# Reading a binder interface on a STAS/SEC14 domain, one replacement at a time

The target is a STAS/SEC14 domain-containing protein from Motiliproteus, and the binder is a three-helix miniprotein.

Target sequence: MDAIVAARIEISRRGEMLHALMTGRVCPTSIRLAFLDIASCCLEHNIGRLLLEDRSSFRGSAQLKPQDVFELSLCFSEWFRGRQVAYVCRETDFDLGLGVMTCKANGLNIECFGSYDQGLSWLLHAHSQPPLSELGPELLVDRQLVS

Starting binder: SKYEKLIKKLEKLIKKLDDILKKKGGKMSEEEKDYVESLKRIASNAIKHLKKTGDETFASEVIKTISEEMPEI

Predicted complex (target, then binder):
């Protein structure tokens, strides 16, 4: 049996925003479950702004094919409909470019950024922001997905 | 109605996940237990969302995803 590839998800609330941090090794199933868990938290807490920080990586041949990226992006756009999403990822993640374009074509208010600060600034429309200690994070989820 | 069918499917999935925790919980790592609990939470929230909004798409995707995972647990 091949080693389990799993996303680790840390989801916290900062006022009117969710911050989702994804790390670890992913496959198509584990990243889909990660997105569903994030969407579930947005629904449960009625949060309209999401900073999704994707620091995960694909294990070798487990990478999503373009068709799979397209299909996942259609699902993503439905799950997060009505929300503003800042997708923070490494600049070298080519597959996410197709995903973000697909989500935008489906009407999702989403943008991709290379840094947390850029994504946060876009979400809050702030030109200066209070120290994060004033908005102290409320940890909601911290776990691994095993697939 | 279609809502009732989807809700019953989600409730059956939650019950199956509960049964897994009861039957195999002693053999499962903390990470594996957390995983099963997350699937239950996702299914429960899908029921709540479906009842509030009638959004069958999210409920159907949750059913599909959890059902595909169930054999792996």
């Amino acid at each position: 049996m091949d080693a389990i590839v799993a996303a680790r998800i840390e989801i916290s609330r900062r006022g009117e925003m969710l911050h989702a941090l994804m790390t670890g090794r992913v496959c198509p199933t584990s990243i889909r479950l990660a997105f569903l868990d994030i969407a579930s938290c947005c629904l449960e807490h009625n949060i309209g702004r999401l900073l999704l920080e994707d620091r995960s990586s694909f294990r070798g041949s487990a990478q999503l094919k373009p068709q799979d990226v397209f299909e996942l992006s259609l699902c993503f756009s439905e799950w997060f409909r009505g929300r503003q999403v800042a997708y923070v990822c490494r600049e070298t993640d080519f597959d996410l470019g197709l995903g973000v374009m697909t989500c935008k074509a489906n009407g999702l208010n989403i943008e991709c950024f290379g840094s947390y600060d850029q994504g946060l600034s876009w979400l809050l429309h702030a030109h200066s922001q209070p120290p994060l200690s004033e908005l102290g994070p409320e940890l909601l989820v911290d776990r691994q997905l095993v697939s | 109605s279609k809502y009732e069918k989807l809700i019953k499917k989600l409730e059956k999935l939650i019950k199956k996940l509960d049964d897994i925790l009861k039957k195999k919980g002693g053999k499962m790592s903390e990470e594996e237990k957390d995983y099963v609990e997350s699937l239950k939470r996702i299914a429960s929230n899908a029921i709540k969302h479906l009842k509030k909004t009638g959004d069958e798409t999210f409920a159907s995707e949750v059913i599909k995803t959890i059902s595909e995972e169930m054999p792996e647990i």

The structures and the effects on binding described here are all computed, so treat them as reasoned guesses, not measurements.

## Round 1: E31R/E68K

Both replacements swap a negative side chain for a positive one. On the binder's helix 2, E31 makes only slight contact with the target's Q144. On helix 3, E68 has no steady partner. The incumbent is the starting design.

Say whether E31R/E68K is expected to hurt or help the binder's binding to the target.

Prediction: Neither. The incumbent stays.

In the model, R31 hydrogen-bonds to the target's Q144, while K68 lightly meets T29. Q144 is polar but uncharged, so it may accept either charge nearby, and one hydrogen bond at this spot seems to add little.

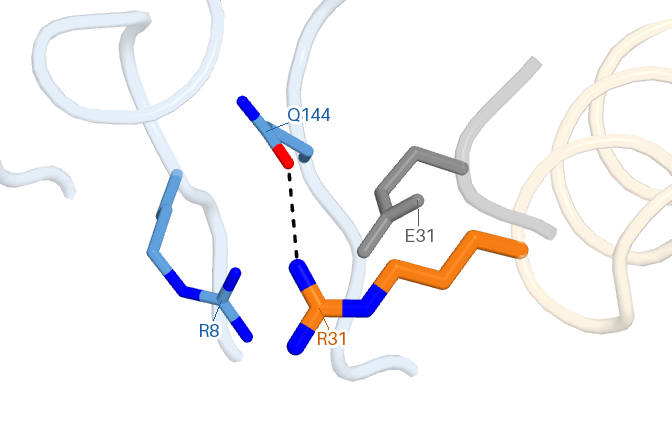
Close-up of E31R near the target's R8 and Q144, with the old side chain in gray, the new one in orange and the target's residues in blue. In every panel, a dashed line is a polar contact in that particular model; the discussion ignores those that don't recur across predictions.

## Round 2: E61Q/E69L

Both positions are on the binder's helix 3. E61 forms a salt bridge with the target's R32 and rests against W79. E69 lies against L33.

How would predicted binding to the target shift if the binder took on E61Q/E69L?

Prediction: It would probably not shift. The incumbent stays.

Q61 keeps its contact with the target's W79 but loses the charge that paired with R32. The binder's E68 now forms a salt bridge with R32 instead, which may make up for the loss. L69 reaches T29 as well as L33, and the binder's L39 also touches L33.

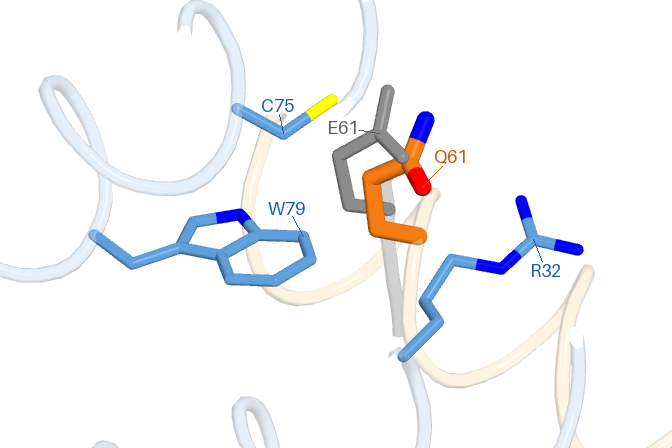
Close-up of E61Q beside the target's R32, C75 and W79.

## Round 3: R41Q/K64A

On helix 2, the binder's R41 forms a salt bridge with the target's D37, though it also sits near the like-charged R143. On helix 3, K64 lies close to another positive residue, the target's R32.

Is the R41Q/K64A variant predicted to bind the target more tightly than the incumbent does?

Prediction: No, less tightly. The incumbent stays.

The model gives no reliable placement for the new side chains. Glutamine has no charge to pair with the target's D37, a likely cost. K64A removes a like-charge clash, but the two replacements came together, so their effects can't be separated.

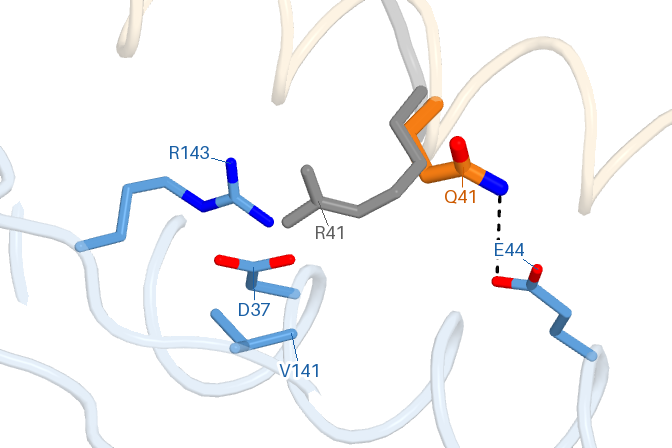
Close-up of R41Q among the target's D37, E44, V141 and R143.

## Round 4: R41L/E61T

This pair touches two salt bridges at once: the binder's R41 with the target's D37, and the binder's E61 with the target's R32. E61 also rests against W79.

Is R41L/E61T predicted to weaken the interaction between the binder and the target?

Prediction: Yes, it weakens the interaction. The incumbent stays.

Again the new contacts can't be read with confidence. Neither leucine nor threonine carries a charge, so both ion pairs are probably lost. Which loss matters more is unresolved.

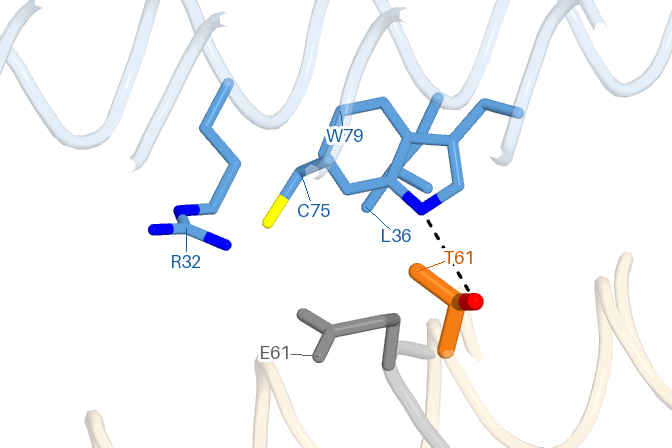
Close-up of E61T beside the target's R32, L36, C75 and W79.

## Round 5: H49W/F58G

H49, on the binder's helix 2, touches the target's L43. F58, on helix 3, covers a largely nonpolar patch made of the target's L36, A39, L43 and W79.

Say whether H49W/F58G is expected to hurt or help the binder's binding to the target.

Prediction: Hurts. The incumbent stays.

No trustworthy new contacts emerge. Glycine has no side chain to cover the patch that F58 filled, which is a likely cause. The added tryptophan at 49 can't be judged separately.

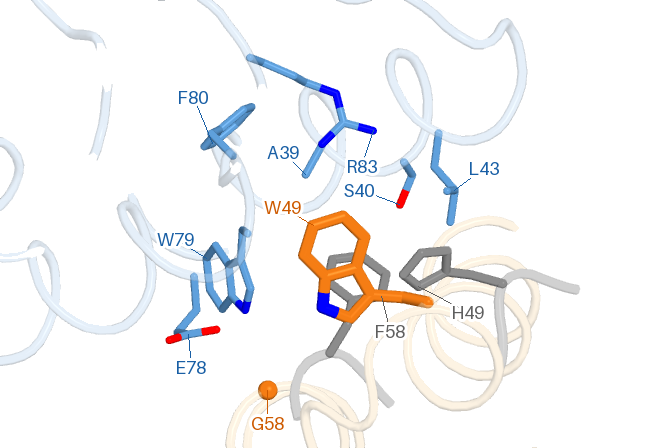
Close-up of H49W and F58G around the target's A39, S40, L43, E78, W79, F80 and R83.

## Round 6: F58V/E69L

The binder's F58 again starts against the target's L36, A39, L43 and W79, and E69 against L33.

How would predicted binding to the target shift if the binder took on F58V/E69L?

Prediction: It would likely weaken. The incumbent stays.

The modelled contacts are too uncertain to interpret. E69L was also part of round 2, which brought no clear change, so suspicion falls on F58V. Valine is nonpolar but smaller than phenylalanine and not aromatic, so it probably covers the patch less well.

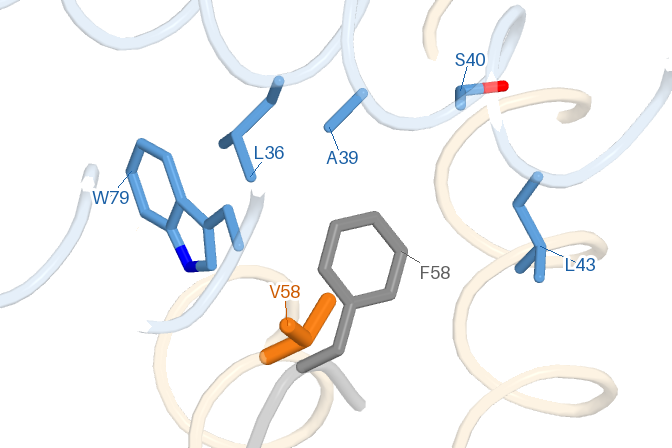
Close-up of F58V at the target's L36, A39, S40, L43 and W79.

## Round 7: Y35F/E69L

Y35, on the binder's helix 2, touches the target's L33 and V146, and its side chain hydrogen-bonds to the backbone of V146. E69 lies against L33.

Is the Y35F/E69L variant predicted to bind the target more tightly than the incumbent does?

Prediction: No, just as tightly. The incumbent stays.

F35 gives up the hydroxyl and its hydrogen bond, but keeps L33 and V146 and adds the target's I4. L69 touches T29 and L33. The extra nonpolar contact may offset the lost hydrogen bond.

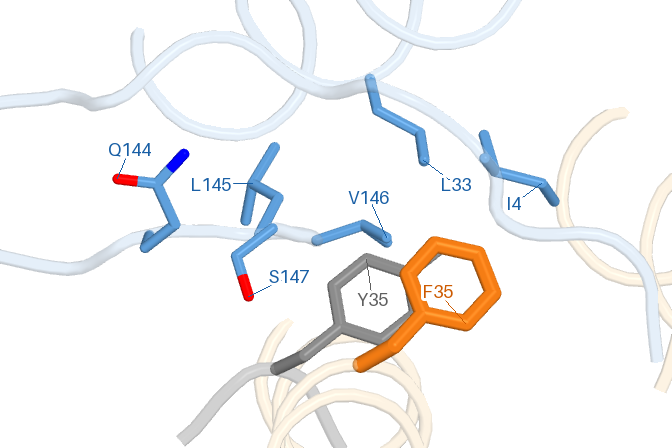
Close-up of Y35F near the target's I4, L33, Q144, L145, V146 and S147.

## Round 8: N45I/E69L

N45, on the binder's helix 2, hydrogen-bonds to the target's S40 and E44. E69, on helix 3, touches L33.

Is N45I/E69L predicted to weaken the interaction between the binder and the target?

Prediction: Yes, it weakens the interaction. The incumbent stays.

The model doesn't settle the new contacts. Isoleucine can't replace the hydrogen bonds of N45, which may be costly in this version of the binder. E69L looked harmless in other pairings, though it isn't tested alone.

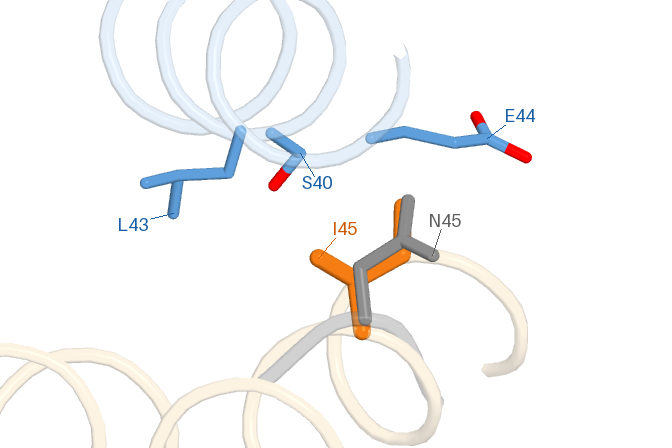
Close-up of N45I beside the target's S40, L43 and E44.

## Round 9: E31R/F58E

The binder's E31 makes slight contact with the target's Q144, while F58 covers L36, A39, L43 and W79.

Say whether E31R/F58E is expected to hurt or help the binder's binding to the target.

Prediction: Hurts. The incumbent stays.

No dependable contacts can be assigned. E31R made little difference in round 1, so F58E is the likelier cause: it puts a negative charge against a mostly nonpolar patch.

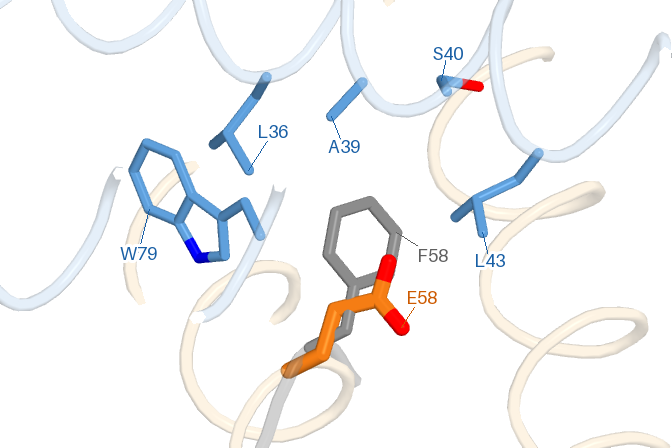
Close-up of F58E, laid onto the earlier design's pose, with the target's L36, A39, S40, L43 and W79.

## Round 10: S38A/F58W

S38, on the binder's helix 2, hydrogen-bonds to the target's R143. F58 is the aromatic residue over L36, A39, L43 and W79.

How would predicted binding to the target shift if the binder took on S38A/F58W?

Prediction: It would probably strengthen. Both replacements carry forward into a new incumbent.

W58 keeps all of F58's contacts and adds the target's S40. A38 still touches R143 without the hydrogen bond. Nearby, the binder's E61 trades its salt bridge with R32 for a hydrogen bond to W79, and E68 pairs with R32. The larger aromatic surface at 58 is a plausible reason for the gain, though S38A came with it.

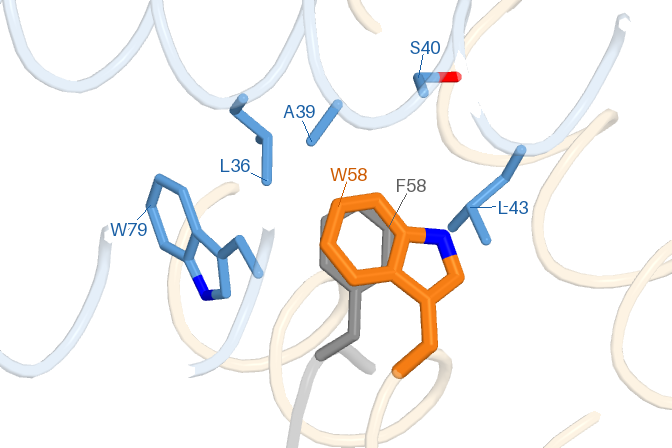
Close-up of F58W over the target's L36, A39, S40, L43 and W79.

## Round 11: R41Y/E69Y

The binder's R41 still pairs with the target's D37, near R143, and E69 still touches L33.

Is the R41Y/E69Y variant predicted to bind the target more tightly than the incumbent does?

Prediction: No, far less tightly. The incumbent stays.

The new contacts are unclear. Tyrosine at 41 lacks the positive charge that pairs with D37, as glutamine and leucine did, and that probably contributes. The share due to E69Y is unknown.

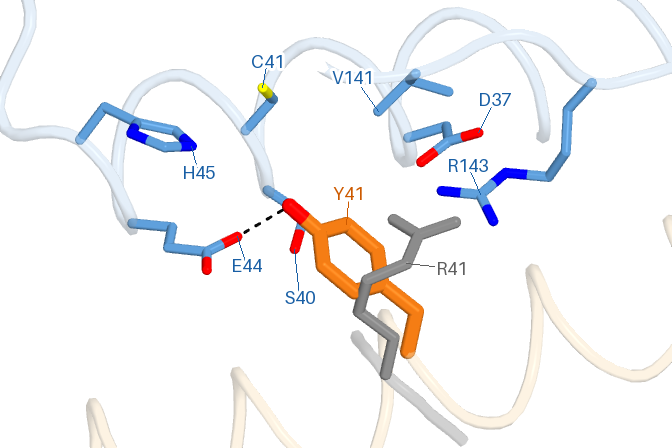
Close-up of R41Y near the target's D37, S40, C41, E44, H45, V141 and R143.

## Round 12: D34S/E69F

D34, on the binder's helix 2, makes slight contact with the target's R143. E69, on helix 3, touches L33.

Is D34S/E69F predicted to weaken the interaction between the binder and the target?

Prediction: No, the interaction tightens, and by a large margin. Both replacements join the incumbent.

F69 now touches the target's T29, R32 and L33, while S34 lightly meets R143 and Q144. The binder also loses E31's contact with Q144 and Y35's with V146. A large nonpolar ring suits L33 and may explain much of the gain, but D34S isn't isolated.

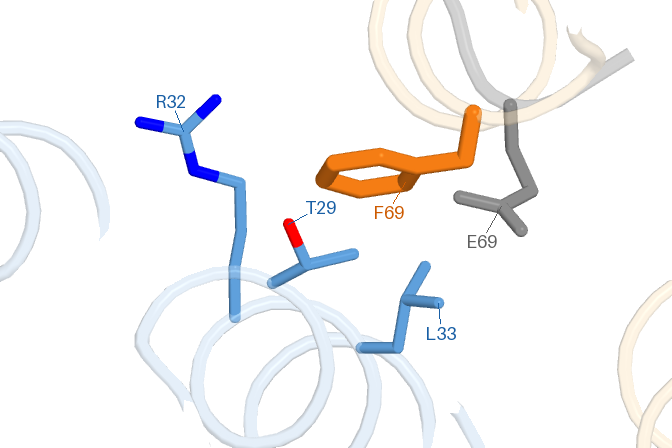
Close-up of E69F against the target's T29, R32 and L33.

## Round 13: L39I/I42V

Both residues are on the binder's helix 2. L39 only grazes the target's L33, while I42 rests against L36, D37 and S40.

Say whether L39I/I42V is expected to hurt or help the binder's binding to the target.

Prediction: Hurts. The incumbent stays.

I39 sits more firmly against L33, and V42 keeps the same three neighbors as I42. These contacts don't explain the drop. Valine's slightly smaller side chain may fill the space less well, but that is only a guess.

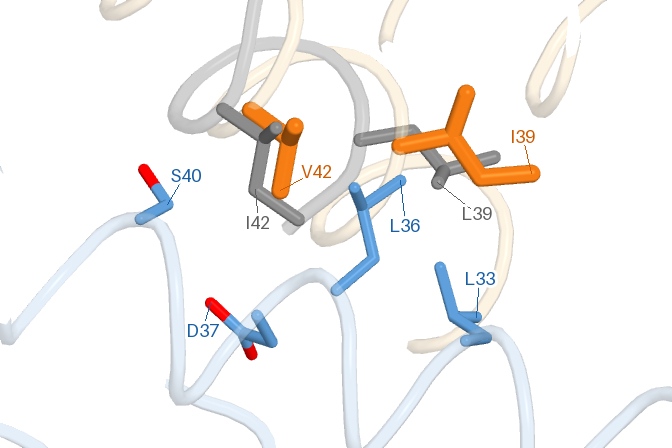
Close-up of L39I and I42V by the target's L33, L36, D37 and S40.

## Round 14: L39N/I42E

The same two positions change again, from the same starting contacts: the binder's L39 by the target's L33, and I42 by L36, D37 and S40.

How would predicted binding to the target shift if the binder took on L39N/I42E?

Prediction: It would likely weaken, and severely. The incumbent stays.

The model offers no clear contacts for the new residues. Glutamate at 42 would bring a negative charge near the target's own negative D37, and both replacements swap nonpolar side chains for polar ones. Either could contribute.

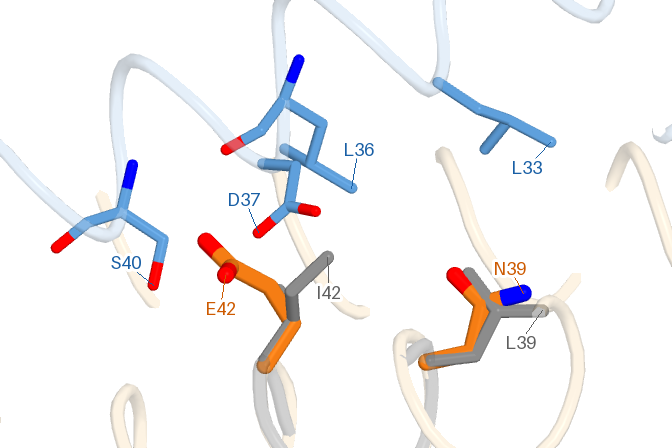
Close-up of L39N and I42E, laid onto the earlier design's pose, with the target's L33, L36, D37 and S40.

## Round 15: N45I/T65E

In the current incumbent, the binder's N45 hydrogen-bonds to the target's E44, no longer to S40. T65, on helix 3, rests against L36.

Is the N45I/T65E variant predicted to bind the target more tightly than the incumbent does?

Prediction: Yes, more tightly. Both replacements carry forward.

E65 forms a salt bridge with the target's R32 and touches L36 and W79. I45 rests against S40 and E44, while the binder's I42 and W58 lose contact with S40. The new ion pair is a likely contributor. N45I appeared in a losing pair in round 8, so its value may depend on its surroundings.

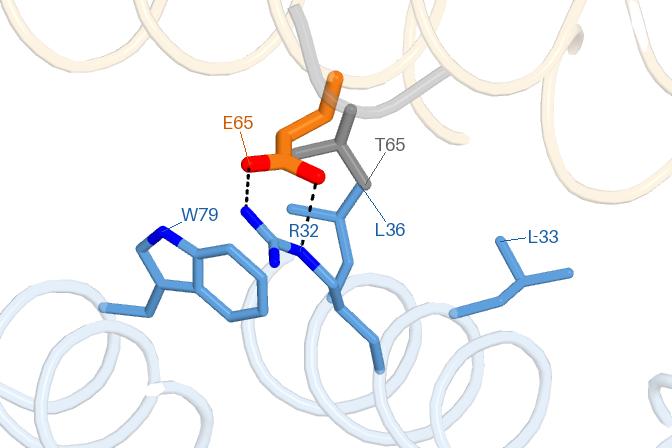
Close-up of T65E near the target's R32, L33, L36 and W79.

## Round 16: Y35F/F69Y

The binder's Y35 now touches only the target's L33, and F69 touches T29 and L33.

Is Y35F/F69Y predicted to weaken the interaction between the binder and the target?

Prediction: No, the interaction is essentially unaffected. The incumbent stays.

F35 touches the target's I4, T29 and L33, and Y69 keeps T29 and L33. Both positions stay aromatic, and moving a hydroxyl from one to the other seems to matter little.

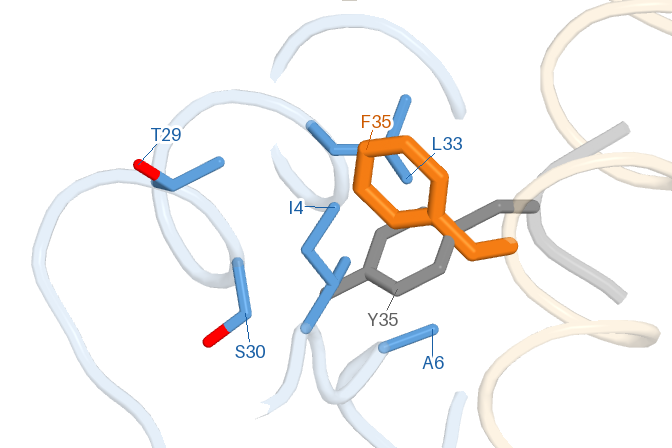
Close-up of Y35F near the target's I4, A6, T29, S30 and L33.

## The final design

The overall best is the incumbent from round 15, carrying D34S, S38A, N45I, F58W, T65E and E69F. It is predicted to bind far better than the starting design.

Final binder: SKYEKLIKKLEKLIKKLDDILKKKGGKMSEEEKSYVEALKRIASIAIKHLKKTGDETWASEVIKEISEFMPEI

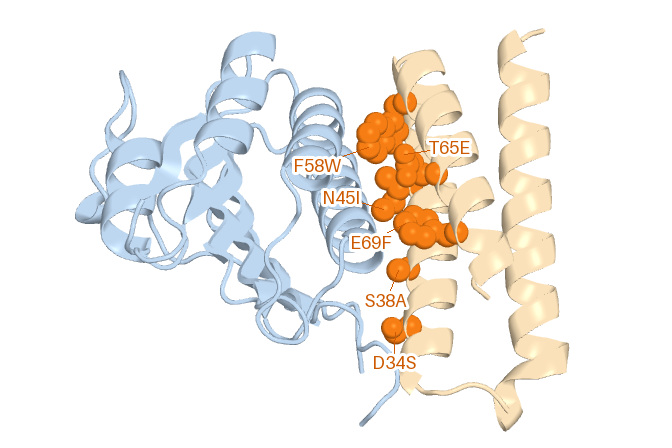
The whole final complex, with the target in pale blue, the binder in pale orange and the side chains that differ from the start as orange spheres.

## What this target wants from a binder

The predictions favor a broad aromatic side chain at binder position 58, over the target's L36, A39, L43 and W79. Tryptophan appears in a winning pair, while glycine, valine and glutamate all appear in losing ones.

Position 69 faces the target's T29 and L33. Phenylalanine arrived with the largest gain, leucine made no clear difference in two pairings, and tyrosine held up once phenylalanine was in place. Position 35 accepts either tyrosine or phenylalanine.

Charge matters on both sides of the interface. At 41, keep arginine to pair with the target's D37: every pair that replaced it lost. Near the target's R32, a negative side chain looks useful, and glutamate at 65 provides one in the final design.

At 42, keep isoleucine. Even valine appeared in a losing pair, and glutamate in a much worse one, though position 39 changed both times. Position 45 depends on context, since isoleucine both lost and won there.

Above all, avoid leaving the patch under 58 poorly covered or placing a charge on it, and avoid giving up the positive charge at 41.